# Mutations in a minibinder against a DUF3958 domain-containing protein

The target was a DUF3958 domain-containing protein.

Target sequence: MSQEIEKRISQCNQKLRNIFEEQNENRIALQNQERAEVSFHEWKNRSNRLFNRILETWHGDKEVFHLFTNMRQEIGQYERKLTFELENEKETLLKEKRHLSEKENDLSYEQQQLQREANT

Starting minibinder: MKKRPKPSPEAFRKLLEALKSFDRQVKEIIAMLLPSDPAEEIAEELSDLIEEFANIAKYVKRAKK

Every structure described here was modelled, and every effect on binding comes from calculation rather than experiment.

## L19F

The binder's Leu19, in the first helix, lay against Trp43 and Ile75 of the target. Replacing it with phenylalanine sent computed binding sharply down. The variant could not be placed reliably on the target, so its contacts were unknown. Both side chains are hydrophobic, but a rigid ring may have been too bulky for the space that leucine filled.

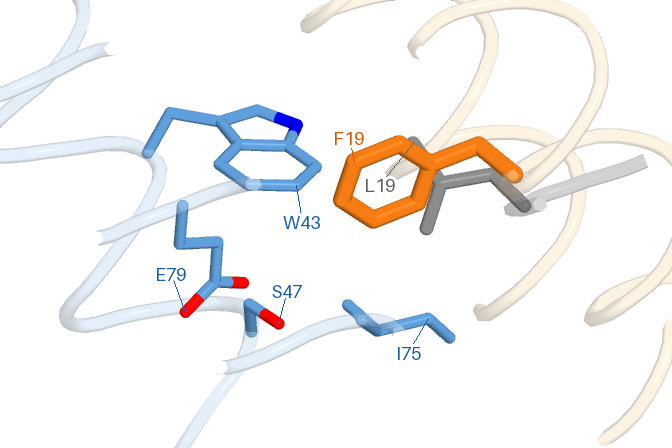
L19F overlaid on the parent's pose near Trp43, Ser47, Ile75 and Glu79, with the old side chain gray, the new one orange and target residues blue. Throughout, dashed lines are the polar contacts of just the one model drawn; the description keeps to bonds found in a majority of the models.

## F53V

In the binder's second helix, Phe53 met the target's Phe40, Trp43 and Leu82. The predicted effect of valine here was strongly negative, and no dependable binding arrangement emerged. Valine is much shorter than phenylalanine and probably could not fill this largely aromatic patch.

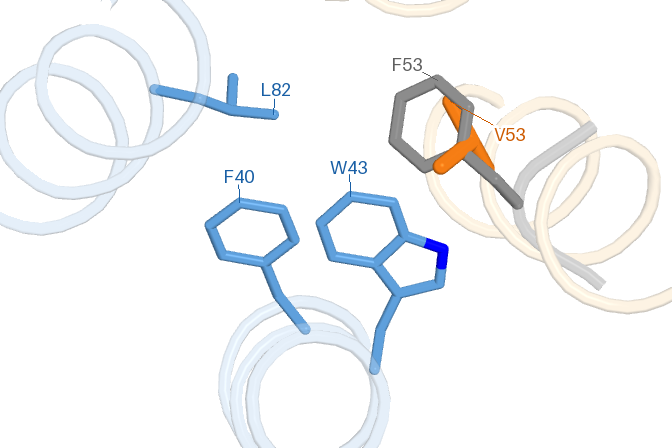
F53V beside the target's Phe40, Trp43 and Leu82.

## I30L

Ile30, late in the binder's first helix, rested on the target's Trp58. With its isomer leucine in that place, computed binding fell steeply.

Leu30 still touched Trp58, but the neighbouring binder residue Ile29 lost that tryptophan and picked up the target's Leu67. The binder's Leu33 also gained contact with Trp58, and its Glu52 with the target's Arg46. Moving the branch point of the side chain may have disturbed the fit around the indole ring, although the contacts alone did not account for so large a loss.

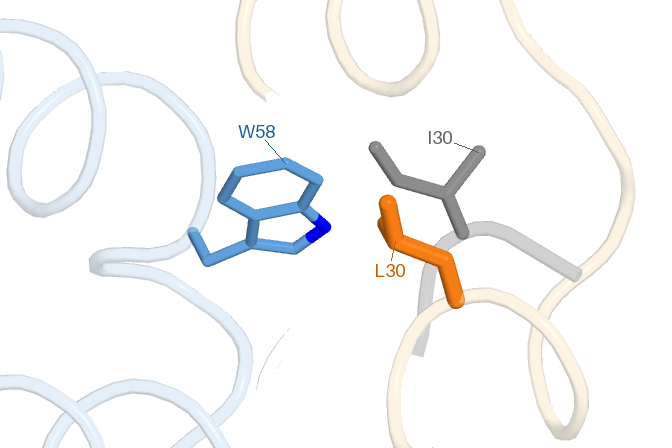
I30L next to the target's Trp58.

## A63L

Ala63, in the binder's C-terminal tail, formed a backbone hydrogen bond to the target's Asn32. Its mutation to leucine had a negative predicted effect. Leu63 leaned on Asn32, and the hydrogen bond was gone. A nonpolar side chain against a polar amide was probably poor compensation.

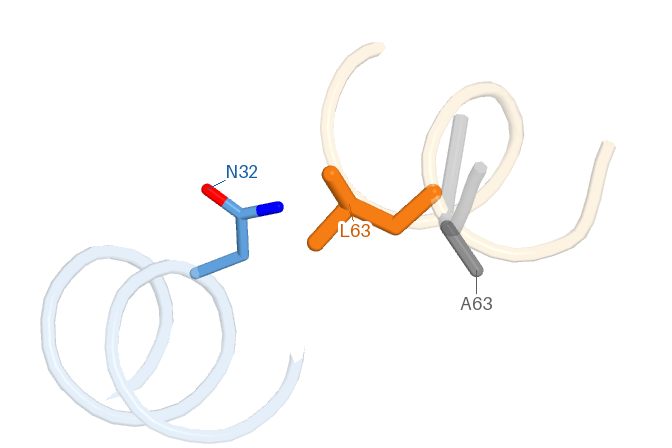
A63L beside the target's Asn32.

## K64Y

The next binder residue, Lys64, had no lasting contact with the target. When it became tyrosine, computed binding went down by a wide margin.

Tyr64 hydrogen-bonded to the target's Gln33 and lay against its Glu89, while at the far end of the interface the binder's Ile29 lost the target's Trp58. The new attachment may have shifted the binder at the expense of hydrophobic packing. The same Ile29 contact had disappeared with I30L.

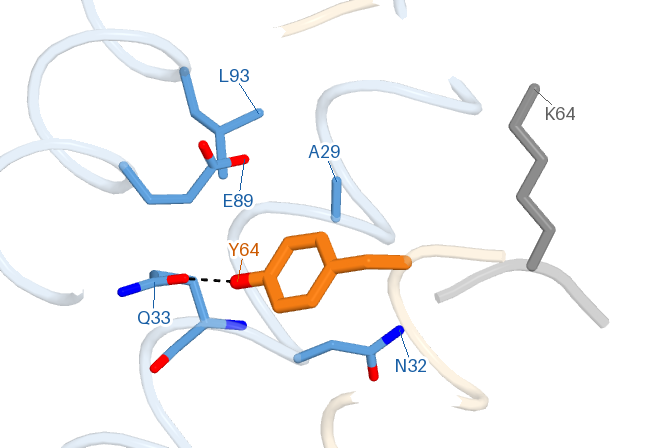
K64Y near the target's Ala29, Asn32, Gln33, Glu89 and Leu93, with the parent binder overlaid on the new pose.

## L15P

Leu15, in the binder's first helix, nestled among the target's Phe40, Trp43, Tyr78 and Glu79. Proline at this position had a large negative effect on predicted binding.

Pro15 reached only Tyr78 and Leu82 of the target. Nearby, the binder's Pro7 lost Leu86, its Ser8 lost a backbone hydrogen bond to Glu85, and its Lys14 lost Tyr78. Further along, the binder's Phe22, Val26 and Ile29 gained the target's Glu74, Met71 and Leu67, respectively. Proline lacks the amide hydrogen needed within a helix, so the mutation probably distorted the backbone as well as removing a well-placed side chain.

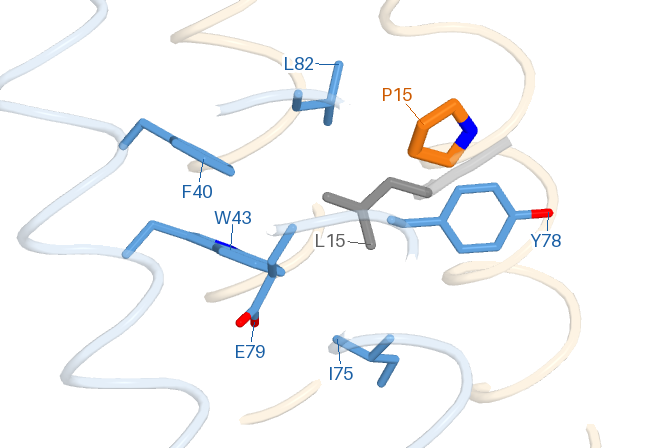
L15P among the target's Phe40, Trp43, Ile75, Tyr78, Glu79 and Leu82.

## Q25S

The binder's Gln25, also in the first helix, touched the target's Met71. Shortening it to serine left computed binding essentially unchanged, and the parent sequence was retained. Ser25 still met Met71, and the binder's Leu15 gained the target's Ile75. The length and amide group of glutamine apparently contributed little here.

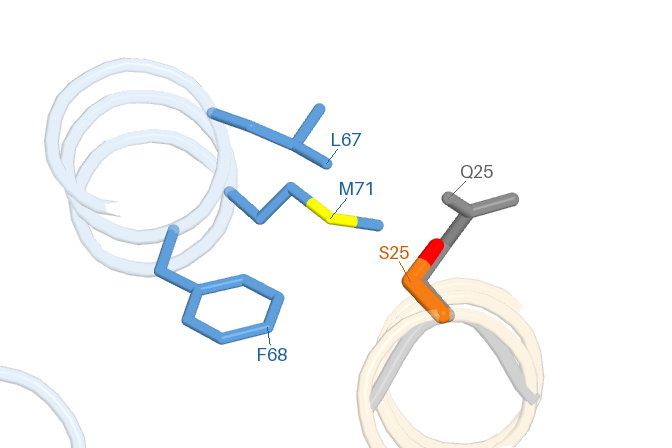
Q25S near the target's Leu67, Phe68 and Met71.

## F53I

This variant put isoleucine in place of the binder's Phe53, the ring that contacted the target's Phe40, Trp43 and Leu82. Computed binding dropped heavily.

Ile53 kept Phe40 and Trp43 but fell short of Leu82. The binder's N-terminal loop also loosened, with Pro7 losing the target's Leu86 and Glu89, and Ser8 its backbone hydrogen bond to Glu85. Together with F53V, this suggested that hydrophobicity was not enough: the site seemed to need the reach and flat face of the ring. Both replacements are also β-branched, which is less comfortable in a helix.

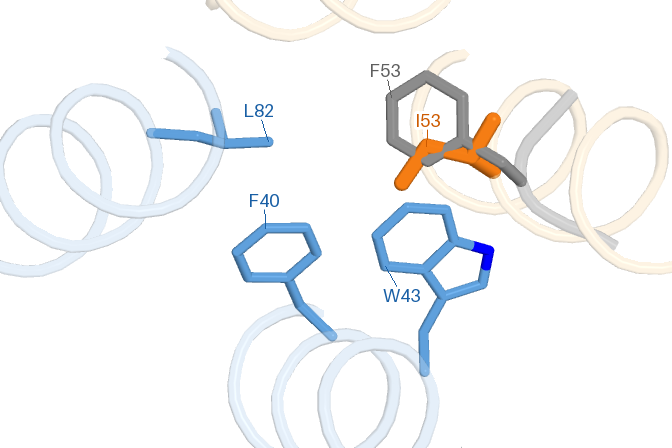
F53I with the target's Phe40, Trp43 and Leu82.

## F12S

Phe12, early in the binder's first helix, covered the target's Leu82. A mutation to serine drove computed binding far down and left the binder without a credible pose. A small hydroxyl-bearing side chain probably offered too little nonpolar surface to shield the leucine.

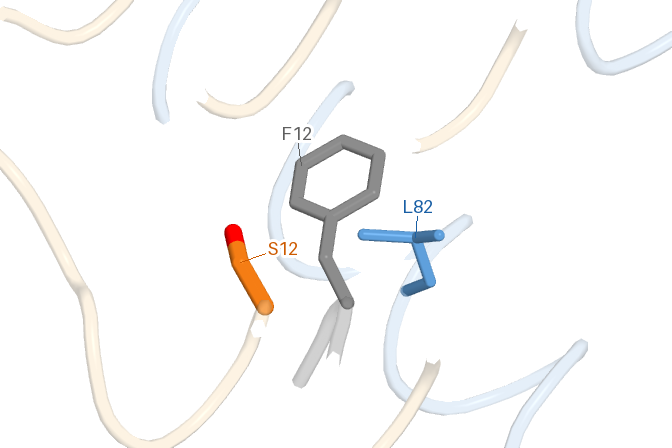
F12S overlaid on the parent's pose beside the target's Leu82.

## F12V

Valine was next substituted for the binder's Phe12, again opposite the target's Leu82. The predicted effect was neutral, and the parent sequence kept phenylalanine.

Val12 preserved the Leu82 contact, while the binder's Ile56 and Val60 gained the target's Phe40 and Leu86, respectively. Compared with serine, the result implied that position 12 needed nonpolar character more than a ring. The same mutation had been costly at position 53, where the phenylalanine was more enclosed by target residues.

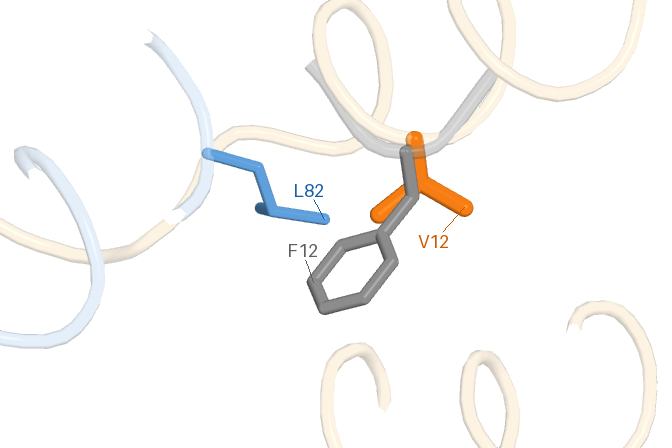
F12V against the target's Leu82.

## K2R

Lys2, near the binder's N terminus, made no persistent contact with the target. Computed binding held level when it was changed to arginine, and the mutation was not kept. Arg2 was no more engaged than lysine, as might be expected when one cation replaces another away from the interface.

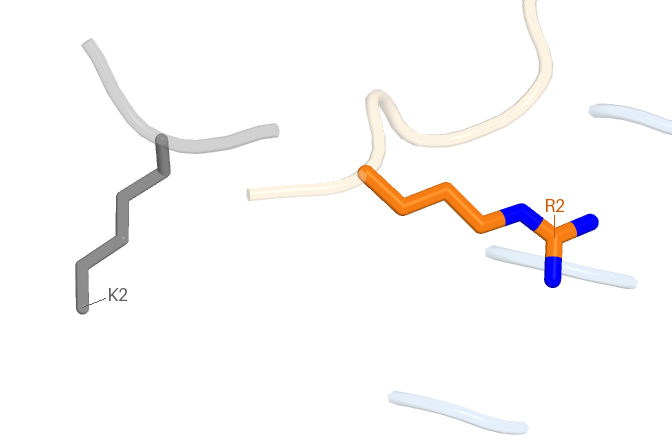
K2R with the parent binder overlaid on the new pose and no target residue near enough to show.

## A11E

Ala11, in the binder's first helix, only grazed the target's Leu82 and Glu85. For glutamate, the predicted effect was severely negative. The modelling did not settle on a trustworthy complex, but the likely difficulty was a larger, negatively charged side chain forced between a hydrophobic residue and another acid. A residue with little contact may still have little room to grow.

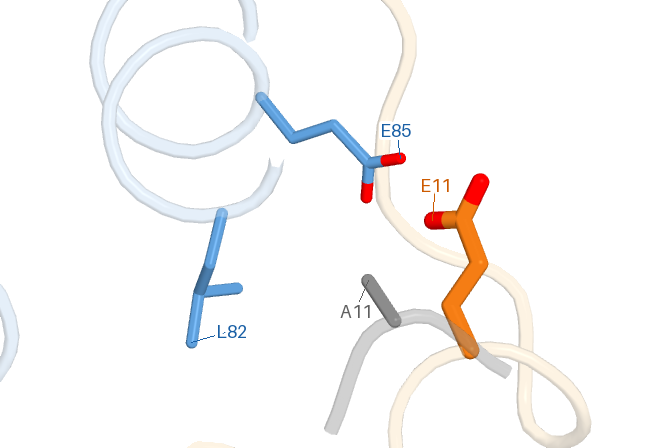
A11E overlaid on the parent's pose near the target's Leu82 and Glu85.

## Y59Q

Tyr59, late in the binder's second helix, lay against the target's Asn32 and Arg35 and hydrogen-bonded to both. With glutamine in its place, computed binding went up, and this variant became the parent sequence.

Gln59 made no stable contact with the target, so new interactions at this position did not explain the gain. The tyrosine's hydrogen bonds may have been worth little at a polar edge where water competes for them. A flexible, helix-friendly glutamine may also have let the rest of the binder settle more easily.

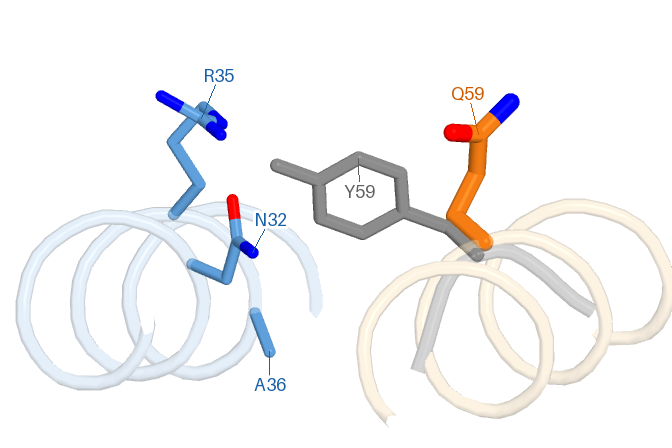
Y59Q near the target's Asn32, Arg35 and Ala36.

## E52F

Glu52, in the binder's second helix, rested on the target's Trp43 and formed a salt bridge with its Arg46. Exchanging it for phenylalanine made no appreciable difference to computed binding, so the Y59Q parent sequence stood.

Phe52 gave up the salt bridge and lay against the target's Glu42, Trp43 and Arg46. The binder's Ile42 gained the target's Leu50 as its Leu49 lost that residue, while the binder's Leu15 lost Glu79 and its Ile29 lost Trp58. The new packing may have roughly offset these losses. Evidently, separating Ile29 from Trp58 did not always bring a predicted penalty.

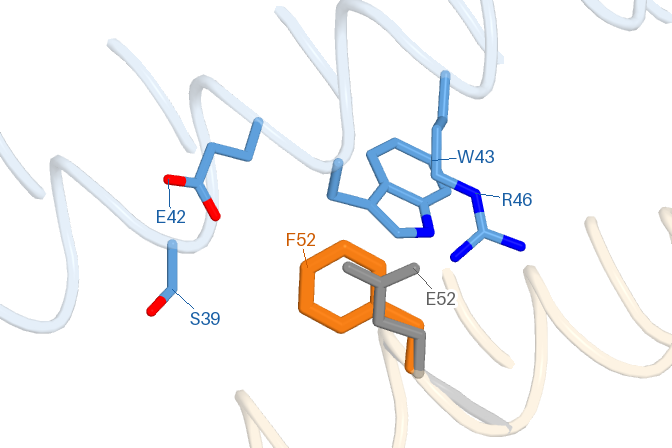
E52F beside the target's Ser39, Glu42, Trp43 and Arg46.

## L33N

Leu33, in the loop joining the binder's helices, brushed the target's Trp58. The predicted effect of asparagine was positive, and the mutation joined Y59Q in the parent sequence.

Asn33 touched Trp58 just as lightly, leaving the contacts with no explanation to offer. Asparagine often suits turns and helix ends, so it may have supported the loop while removing a partly exposed hydrophobic side chain.

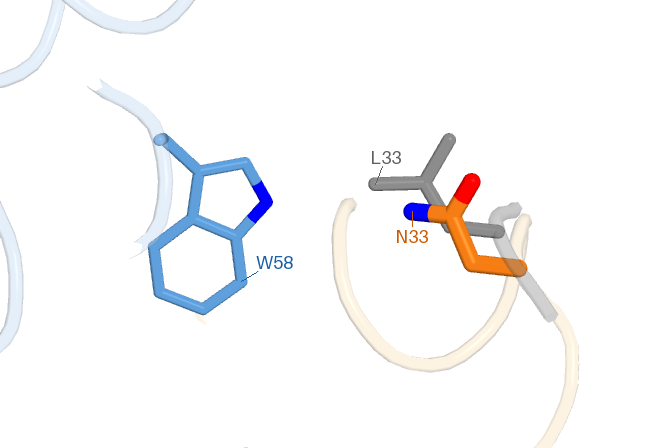
L33N near the target's Trp58.

## K6P

Lys6, in the binder's N-terminal loop, made only glancing contact with the target's Glu89. Computed binding stayed about the same with proline, and the mutation was not carried forward.

Pro6 remained at the fringe of Glu89, and the binder's Ser8 lost a hydrogen bond to the target's Glu85. In contrast to helical position 15, this loop apparently accommodated proline's restricted backbone.

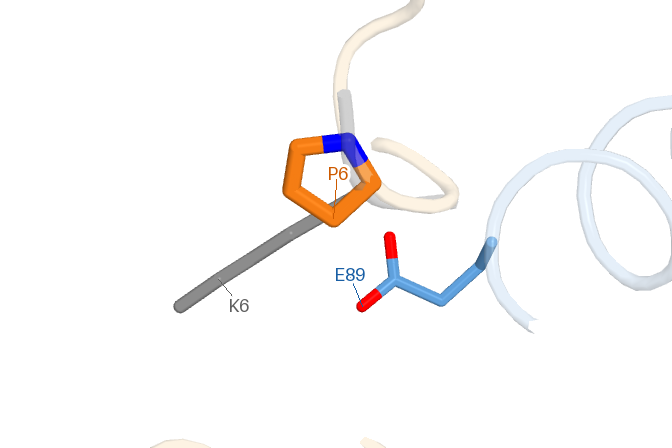
K6P beside the target's Glu89.

## The resulting design

The best design combined Y59Q and L33N. Its computed binding was higher than that of the starting minibinder, and its interface was predicted with confidence.

Final sequence: MKKRPKPSPEAFRKLLEALKSFDRQVKEIIAMNLPSDPAEEIAEELSDLIEEFANIAKQVKRAKK

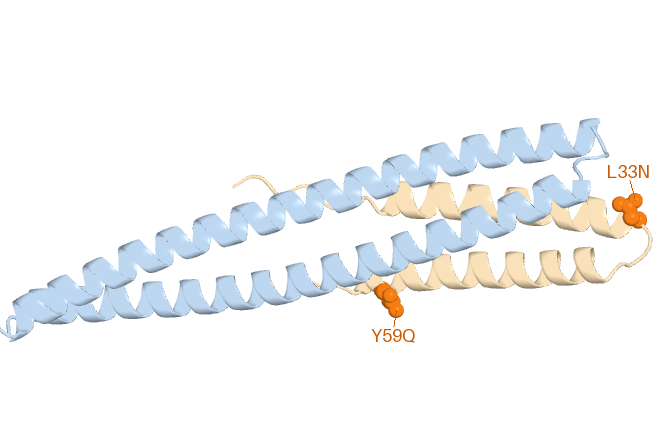
The whole final complex, with the target pale blue, the binder pale orange and the side chains that differ from the start shown as orange spheres.

## What the target wants from a binder

The predictions favored a closely fitted hydrophobic face along the target's helices. Around the target's Phe40, Trp43, Ile75, Tyr78 and Leu82, they preferred leucine at binder positions 15 and 19, an aromatic ring at 53, and either phenylalanine or valine at 12. At the target's Trp58, isoleucine suited binder position 30 better than leucine.

The binder's Phe22, Val26, Ile29, Ile42, Leu46, Leu49 and Ile56 extended this face in the final model, and its Glu41 and Glu45 paired with the target's Arg53, but none of these was tested by mutation.

At the margins, the calculations favored polar amides at binder positions 33 and 59 and tolerated the changes made at 2, 6, 25 and 52. They argued against proline at 15, a ring at 19, smaller aliphatic residues at 53, serine at 12 and an acid at 11. Leucine at 63 and tyrosine at 64 were also disfavored, even though each made new contacts.